Side-chain substitutions in a minibinder against a Knr4/Smi1-like protein

The target is a Knr4/Smi1-like domain-containing protein from Streptomycetaceae.

Target sequence: MVHPAVTRLSALIGEPGTPGDSVDWDELARTTGLRLPADYRDFVALYGGGELDEYLGVSTPPVDGSPYGDLLDALDFDPRQEPAAPTGTAPEDLEQGRLLPFAGSANGDVVFWLCDTRDPDGWDVVVFKRQPAYREERWVRFAAGFGDFLAGTLDGTLPNPFGDSGFTRTPHAYRHWRRPL

Starting binder sequence: DEDEDEDEDEEEDERLLRRGRILFNKNFFMPGLKSGKKKAKKGFEAIKANGIELSDPKAILKLAREKKSYEILIALVPYLENNKDDEEFKEILQ

The predicted pose of the binder on its target:
């Protein structure tokens, strides 16, 4: 049975036009210790790596041939320590867990899980905005996991952290990386 | 019909560049920064190996499509999208 958050998301972005990506999640956990949320795992199986609205690229673990198979490349990166980090580091509650990036926007925004609980299904989404507008927050935490974050920002039940630059098309669509360029 | 074909090619190029921009920014602003530079270097090497001039962005995009090579996109997107009329960008293309 598909995770409810992915069913919700599918109603907004349409059914997958191609098979998603095959990932051996048990092997990933054995070799890296990384266990990932159930809604994300279902999304990867159905939709795979690719981009939402030609704007937000979604990472997967390595998948042969995929340019989106870069999830593990980011395990040690911490944008809170970048020299260009904004005035004011991330809020203190964001320092209590690893930030694991799973998506990036066409404007260089980075979307993370805040990995602050043992159960990955409890991880909230955090967005780092590369170039926030005047008076916008650079770090935005959502009380939502992967699927509900994407669905909620598309259907307006959550604030859209990307402003006028993202999620502006209607209808929304997802493009798997295997579709021709 | 030739003008229509040209407009469709331009739209396809723009879509390709948008995917390339997503991939570039992921490799640049995520912990793969050193890995991103390696991917960009491989992209430049592939362009040169195919005898394509860096001043010919349409040929580069055509090569990226034909080879399904995202390293080429990662290598060129900042030059193709960022201020192609900018003096710095023109110097890079030379």
């Amino acid at each position: 049975m598909v995770h409810p958050a992915v069913t919700r998301l599918s109603a907004l972005i349409g059914e997958p036009g191609t098979p998603g990506d095959s990932v051996d999640w048990d092997e990933l956990a054995r070799t890296t210790g990384l266990r990932l949320p159930a809604d994300y795992r279902d999304f990867v199986a159905l939709y795979g790596g690719g981009e939402l609205d030609e704007y937000l690229g979604v990472s997967t673990p390595p998948v042969d041939g995929s340019p989106y198979g870069d999830l593990l490349d980011a395990l040690d990166f911490d944008p809170r320590q970048e020299p260009a980090a904004p005035t004011g580091t991330a809020p203190e509650d964001l320092e209590q867990g690893r930030l694991l990036p799973f998506a990036g926007s066409a404007n260089g925004d980075v979307v993370f899980w805040l990995c602050d609980t043992r159960d990955p299904d409890g991880w909230d989404v955090v967005v780092f905005k590369r170039q926030p507008a005047y008076r916008e927050e650079r770090w935005v935490r959502f009380a939502a996991g992967f699927g509900d974050f994407l669905a909620g920002t598309l259907d307006g039940t959550l604030p859209n952290p990307f402003g006028d630059s993202g999620f502006t098309r209607t209808p929304h669509a997802y493009r798997h990386w295997r579709r021709p360029l | 019909d030739e003008d229509e074909d040209e407009d469709e090619d331009e739209e396809e190029d723009e879509r390709l560049l948008r995917r390339g921009r997503i991939l570039f920014n992921k490799n640049f602003f995520m912990p793969g920064l050193k890995s991103g530079k390696k991917k960009a270097k491989k992209g430049f090497e592939a362009i040169k190996a195919n005898g394509i001039e860096l001043s010919d962005p349409k040929a580069i995009l055509k090569l990226a499509r034909e080879k399904k090579s995202y390293e080429i996109l990662i290598a060129l997107v900042p030059y193709l999208e960022n201020n192609k009329d900018d003096e710095e960008f023109k110097e890079i293309l030379q």

All structures and binding outcomes described here are computed predictions, not experimental measurements.

1. With Arg19 to His and Ile22 to Met, the binder is predicted to underperform the start, which remains the working design. In the binder's first helix, Arg19 originally forms a salt bridge with target Glu51, while Ile22 rests against target Glu51, Tyr55 and Ala106. The variant cannot be placed reliably, so the cause is unresolved.

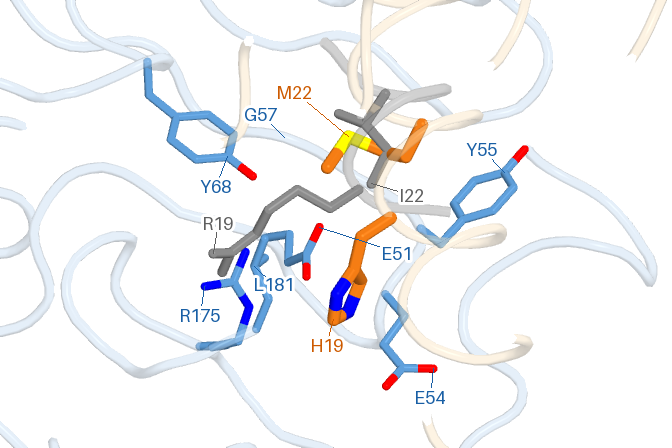
Arg19 to His and Ile22 to Met (old side chains gray, new orange), with target residues including Glu51 and Tyr55 in blue. These views use one predicted model apiece and draw its polar contacts as dashes; the text follows the consensus of the predictions, so the two can differ.

2. Introduced into this binder, Arg21 to Trp and Leu33 to Lys improve predicted binding, and both are kept. Arg21 lies near the like-charged target Arg130, whereas Trp21 only grazes target Ala106. Loop residue Lys33 reaches target Asp73, where leucine had no stable partner. Better charge matching may contribute, though neither substitution is tested alone.

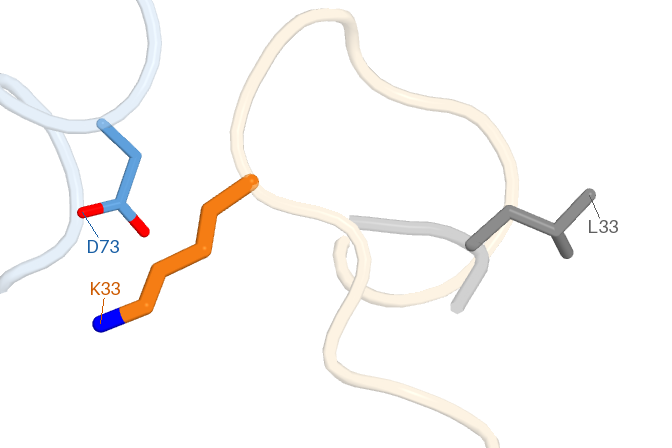
Leu33 to Lys beside target Asp73, with the old binder superimposed on the new pose.

3. For Arg19 to Tyr, Ile22 to Phe and Pro31 to Arg, computed affinity is greatly diminished versus the working design. The binder's Pro31 nestles among target Phe77, Pro101, Val110 and Phe112, a nonpolar patch that probably disfavors arginine. No dependable complex emerges, and the new aromatic rings could also be responsible.

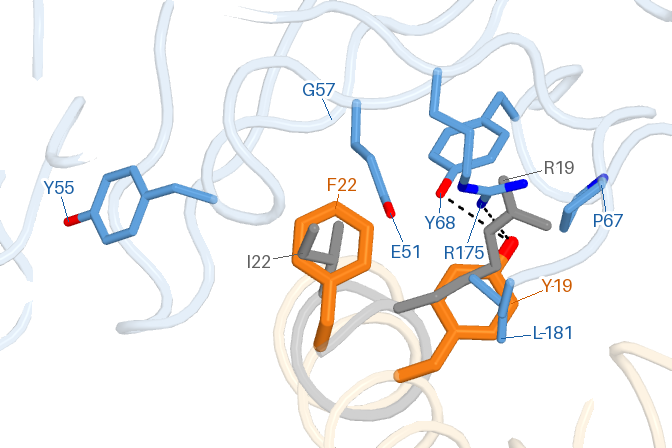
Arg19 to Tyr and Ile22 to Phe, with target Glu51, Tyr55 and Leu181.

4. Given Leu23 to Ile and Lys34 to Arg, the variant is expected to fall short of the working design. Leu23 touches target Pro67 and Tyr68, but isoleucine retains only Pro67, although binder Ile22 picks up Tyr68. Loop position 34 has no lasting contact either way, suggesting that isoleucine's different branching fits less well.

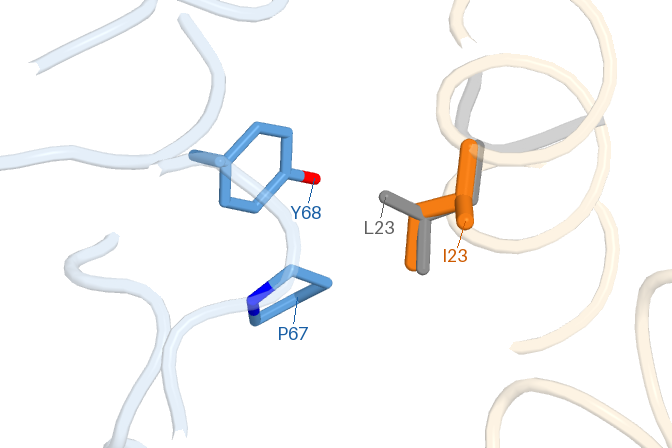
Leu23 to Ile beside target Pro67 and Tyr68.

5. The pair Leu23 to Phe and Tyr70 to Lys is predicted to underperform the working design by far. Both original residues lean on target Pro67, and Tyr70, in the binder's fourth helix, hydrogen-bonds to the backbone of target Trp177. Crowding or lost aromatic packing is plausible, but the variant's placement is uncertain.

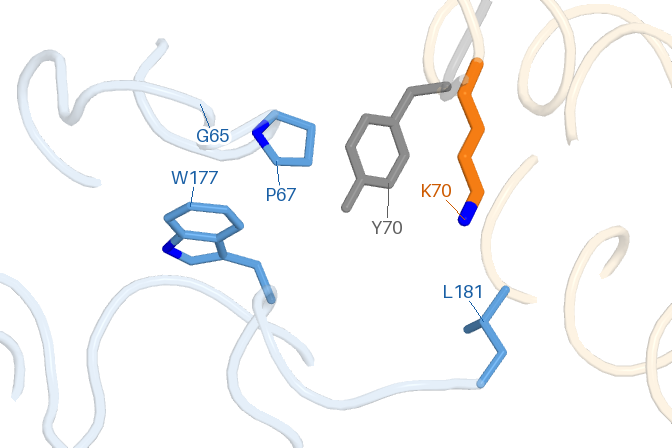
Tyr70 to Lys, with target Pro67, Trp177 and Leu181.

6. Introduced together, Arg18 to Phe and Phe29 to Arg are a large setback for modelled binding. Along the first helix, Arg18 meets target Glu54 and Phe29 meets target Arg130. The substitutions may remove one charge attraction and create a repulsion, though no reliable structure confirms this.

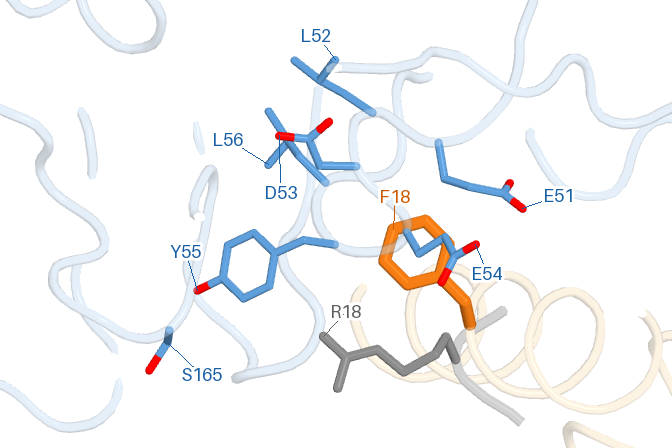
Arg18 to Phe near target Glu54 and Tyr55, with the variant superimposed on the earlier pose.

7. With Ile22 to Arg, Leu23 to Lys and Lys26 to Arg, predicted affinity drops far below that of the working design. Lys26 ordinarily hydrogen-bonds to target Ser59, lies against Tyr68 and pairs with Asp70. The new contacts are undetermined, but placing charges at the binder's nonpolar packing positions 22 and 23 is probably costly.

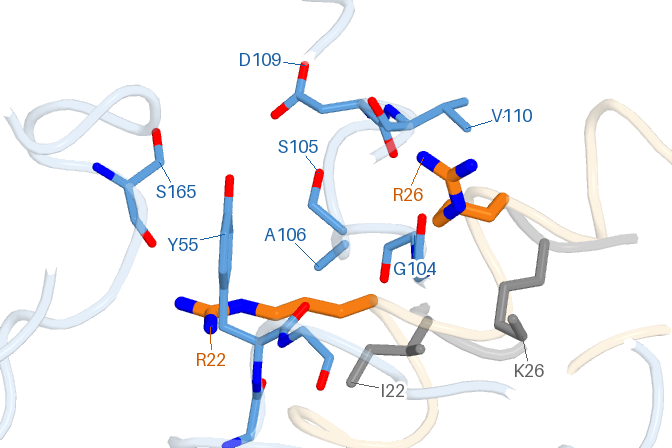
Ile22 to Arg and Lys26 to Arg, overlaid on the earlier pose, with target Tyr55, Gly104 and Ala106.

8. Given Trp21 to Arg, Lys33 to Leu and Tyr70 to Asp, binding is expected to fall far short of the working design, and no convincing complex forms. Two substitutions undo design 2, while aspartate removes the ring that covers target Pro67. Their shares of the loss cannot be separated.

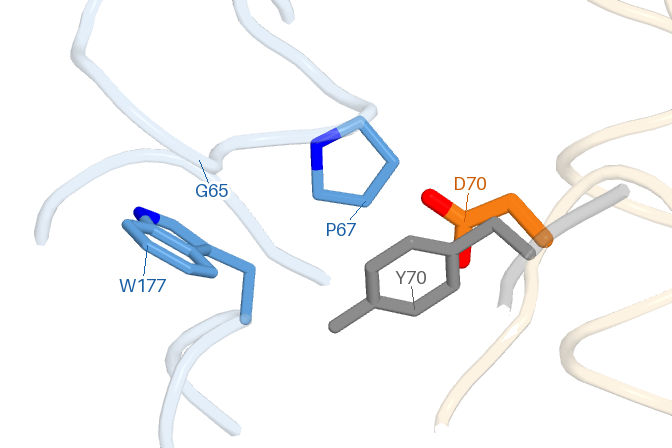
Tyr70 to Asp, with target Gly65, Pro67 and Trp177.

9. The set Ile22 to Met and Leu23 to Glu is computed to underperform the working design severely. Glutamate would put a charge where leucine covers target Pro67 and Tyr68, and methionine may fit less snugly against target Tyr55. Without a trustworthy pose, both explanations remain inferences.

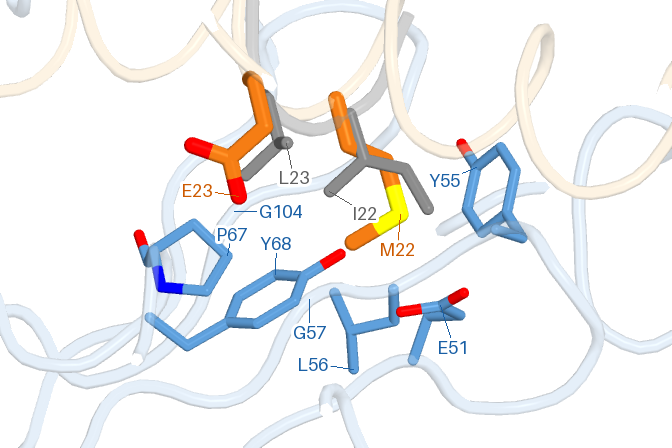
Ile22 to Met and Leu23 to Glu, overlaid on the earlier pose, with target Tyr55, Pro67 and Tyr68.

10. Introduced into the first helix, Ile22 to Met, Lys26 to Phe and Phe29 to Asn are a major setback for predicted binding. Phenylalanine cannot reproduce lysine's bonds to target Ser59 and Asp70 and may be too bulky, while asparagine offers target Arg130 less surface. The variant's own contacts are unresolved.

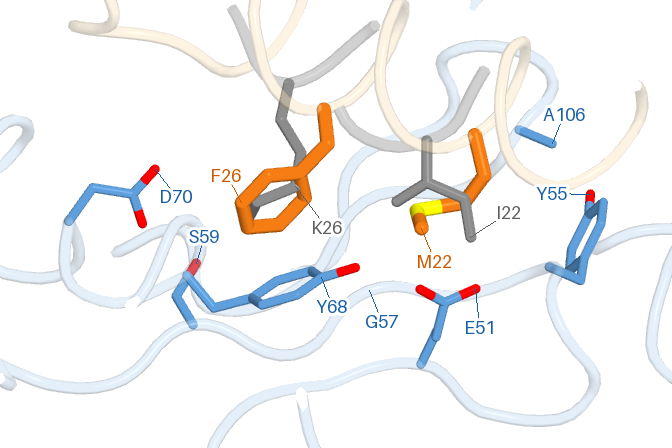
Ile22 to Met and Lys26 to Phe, with target Tyr55, Ser59, Tyr68 and Asp70.

11. For Ala46 to Leu and Ile92 to Leu, computed affinity improves over the working design, and both are carried forward. These positions, in the second and fifth helices, make no stable target contact before or after. Binder Ile22 gains contact with target Tyr68, perhaps through altered internal packing, but the contacts offer no direct explanation.

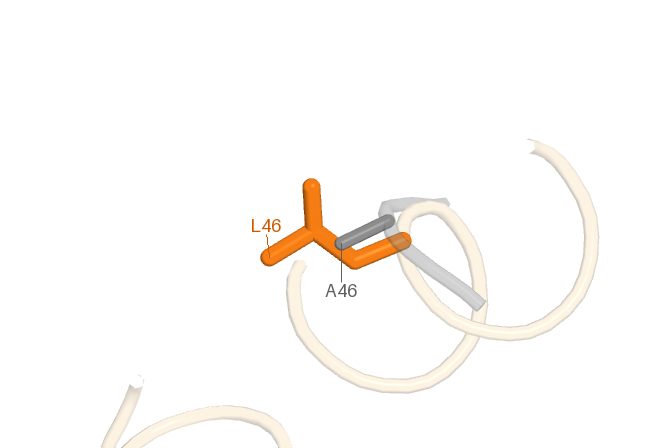
Ala46 to Leu, with no target residue close enough to be drawn.

12. Given Leu16 to Met and Arg18 to His, the variant is expected to fall far short of the working design. Met16 settles against target Leu181, which leucine only brushes, but His18 loses arginine's salt bridge to target Glu54 and scarcely reaches it. Binder Arg19 and Asn25 also lose hydrogen bonds to the target backbone. The shorter, mostly neutral histidine seems the likelier cause.

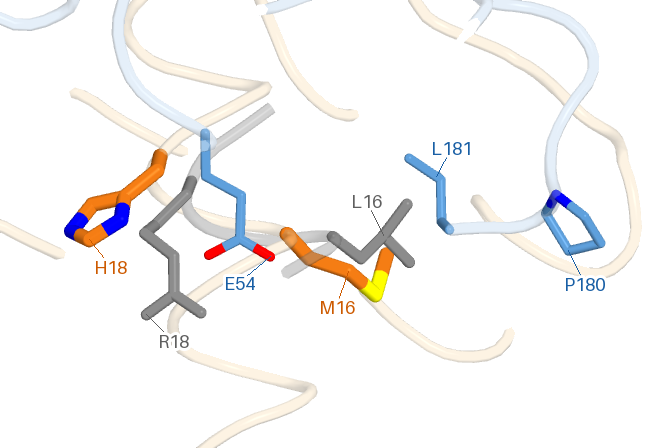
Leu16 to Met and Arg18 to His, with target Glu54, Pro180 and Leu181.

13. The pair Lys26 to Phe and Met30 to Tyr is predicted to underperform the working design by a wide margin. Loop residue Met30 fits against target Pro101, Ala103 and Val110, and Lys26 approaches target Gly104. Rigid rings may crowd surfaces that suit flexible chains, although the variant's arrangement is uncertain.

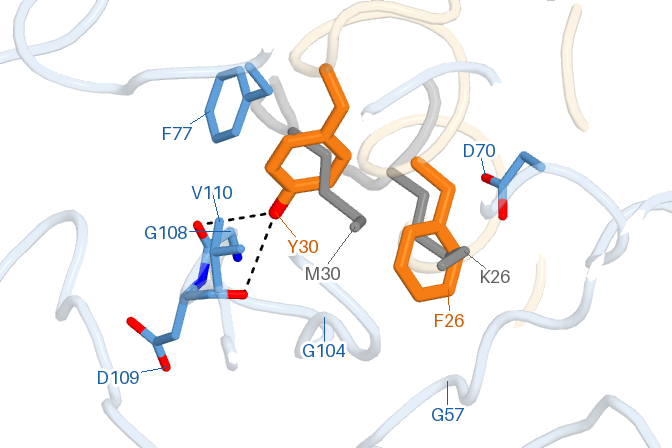
Lys26 to Phe and Met30 to Tyr, with target Asp70, Gly104 and Val110.

14. Introduced together, Arg19 to Met, Lys26 to Met and Lys67 to Gln improve modelled binding, and all are retained. The salt bridges from positions 19 and 26 disappear, as do their hydrogen bonds. Instead, Met19 lies against target Glu51 and Leu181, and Met26 against target Gly57, Tyr68 and Gly104, while binder Lys33 now engages target Asp70. Position 67, in the third helix, still lacks a stable contact. Flexible nonpolar packing apparently compensates for the lost polar bonds.

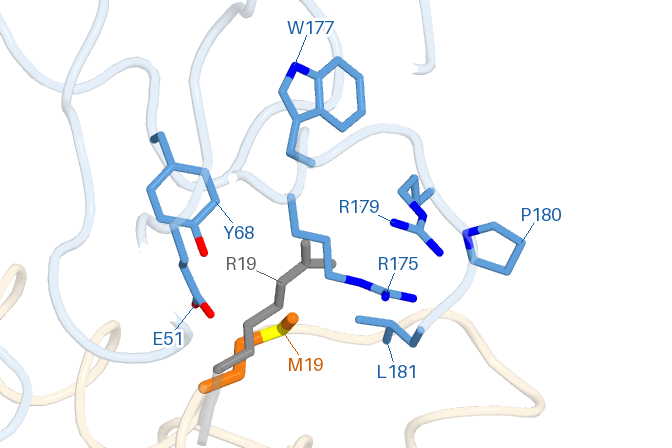
Arg19 to Met, with target Glu51, Arg175, Trp177 and Leu181.

15. With Trp21 to Arg and Ala40 to Val, predicted affinity rises over the working design, and both are kept. Arg21, like tryptophan, only skims target Ala106, and position 40 in the second helix has no steady partner either way. Binder Phe29 regains target Gly108, but the contacts otherwise leave the gain unexplained.

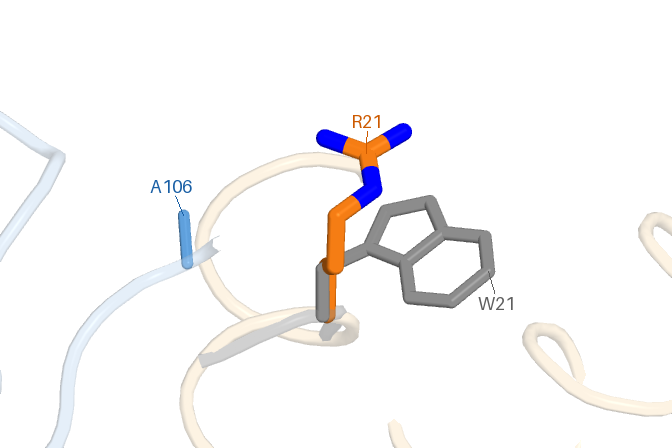
Trp21 to Arg beside target Ala106.

Design 15 is the best overall, with a confidently modelled interface and far better predicted binding than the start. It carries Arg19 to Met, Lys26 to Met, Leu33 to Lys, Ala40 to Val, Ala46 to Leu, Lys67 to Gln and Ile92 to Leu.

Final binder sequence: DEDEDEDEDEEEDERLLRMGRILFNMNFFMPGKKSGKKKVKKGFELIKANGIELSDPKAILKLAREQKSYEILIALVPYLENNKDDEEFKELLQ

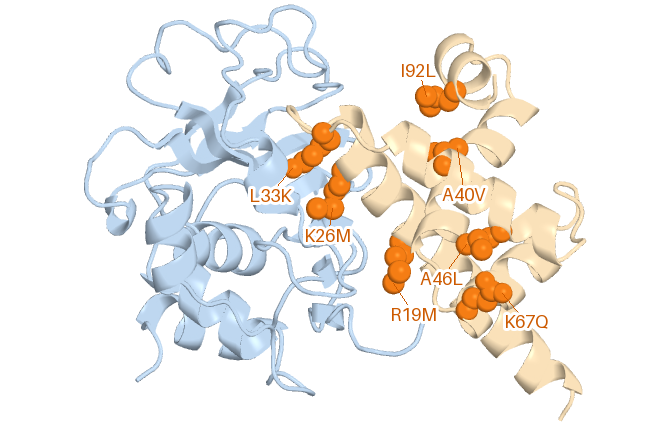
The final complex, with the target pale blue, the binder pale orange and side chains differing from the start as orange spheres.

For this target, the predictions favor a largely nonpolar face on the binder's first helix and following loop. This comprises flexible methionines at 19, 26 and 30, Ile22 against target Tyr55, Leu23 against target Pro67 and Tyr68, and Pro31 in the patch around target Phe77. Around it, they favor Arg18 paired with target Glu54, Lys33 near target Asp70 and Asp73, Asn25 and Tyr70 hydrogen-bonding to the target backbone, and Phe29 beside target Arg130.

Because substitutions always come in groups, individual preferences remain inferred. With that caution, the predictions argue against charges at binder positions 22, 23, 29, 31 and 70, aromatic rings at 19, 22, 23, 26 and 30, and giving up Arg18.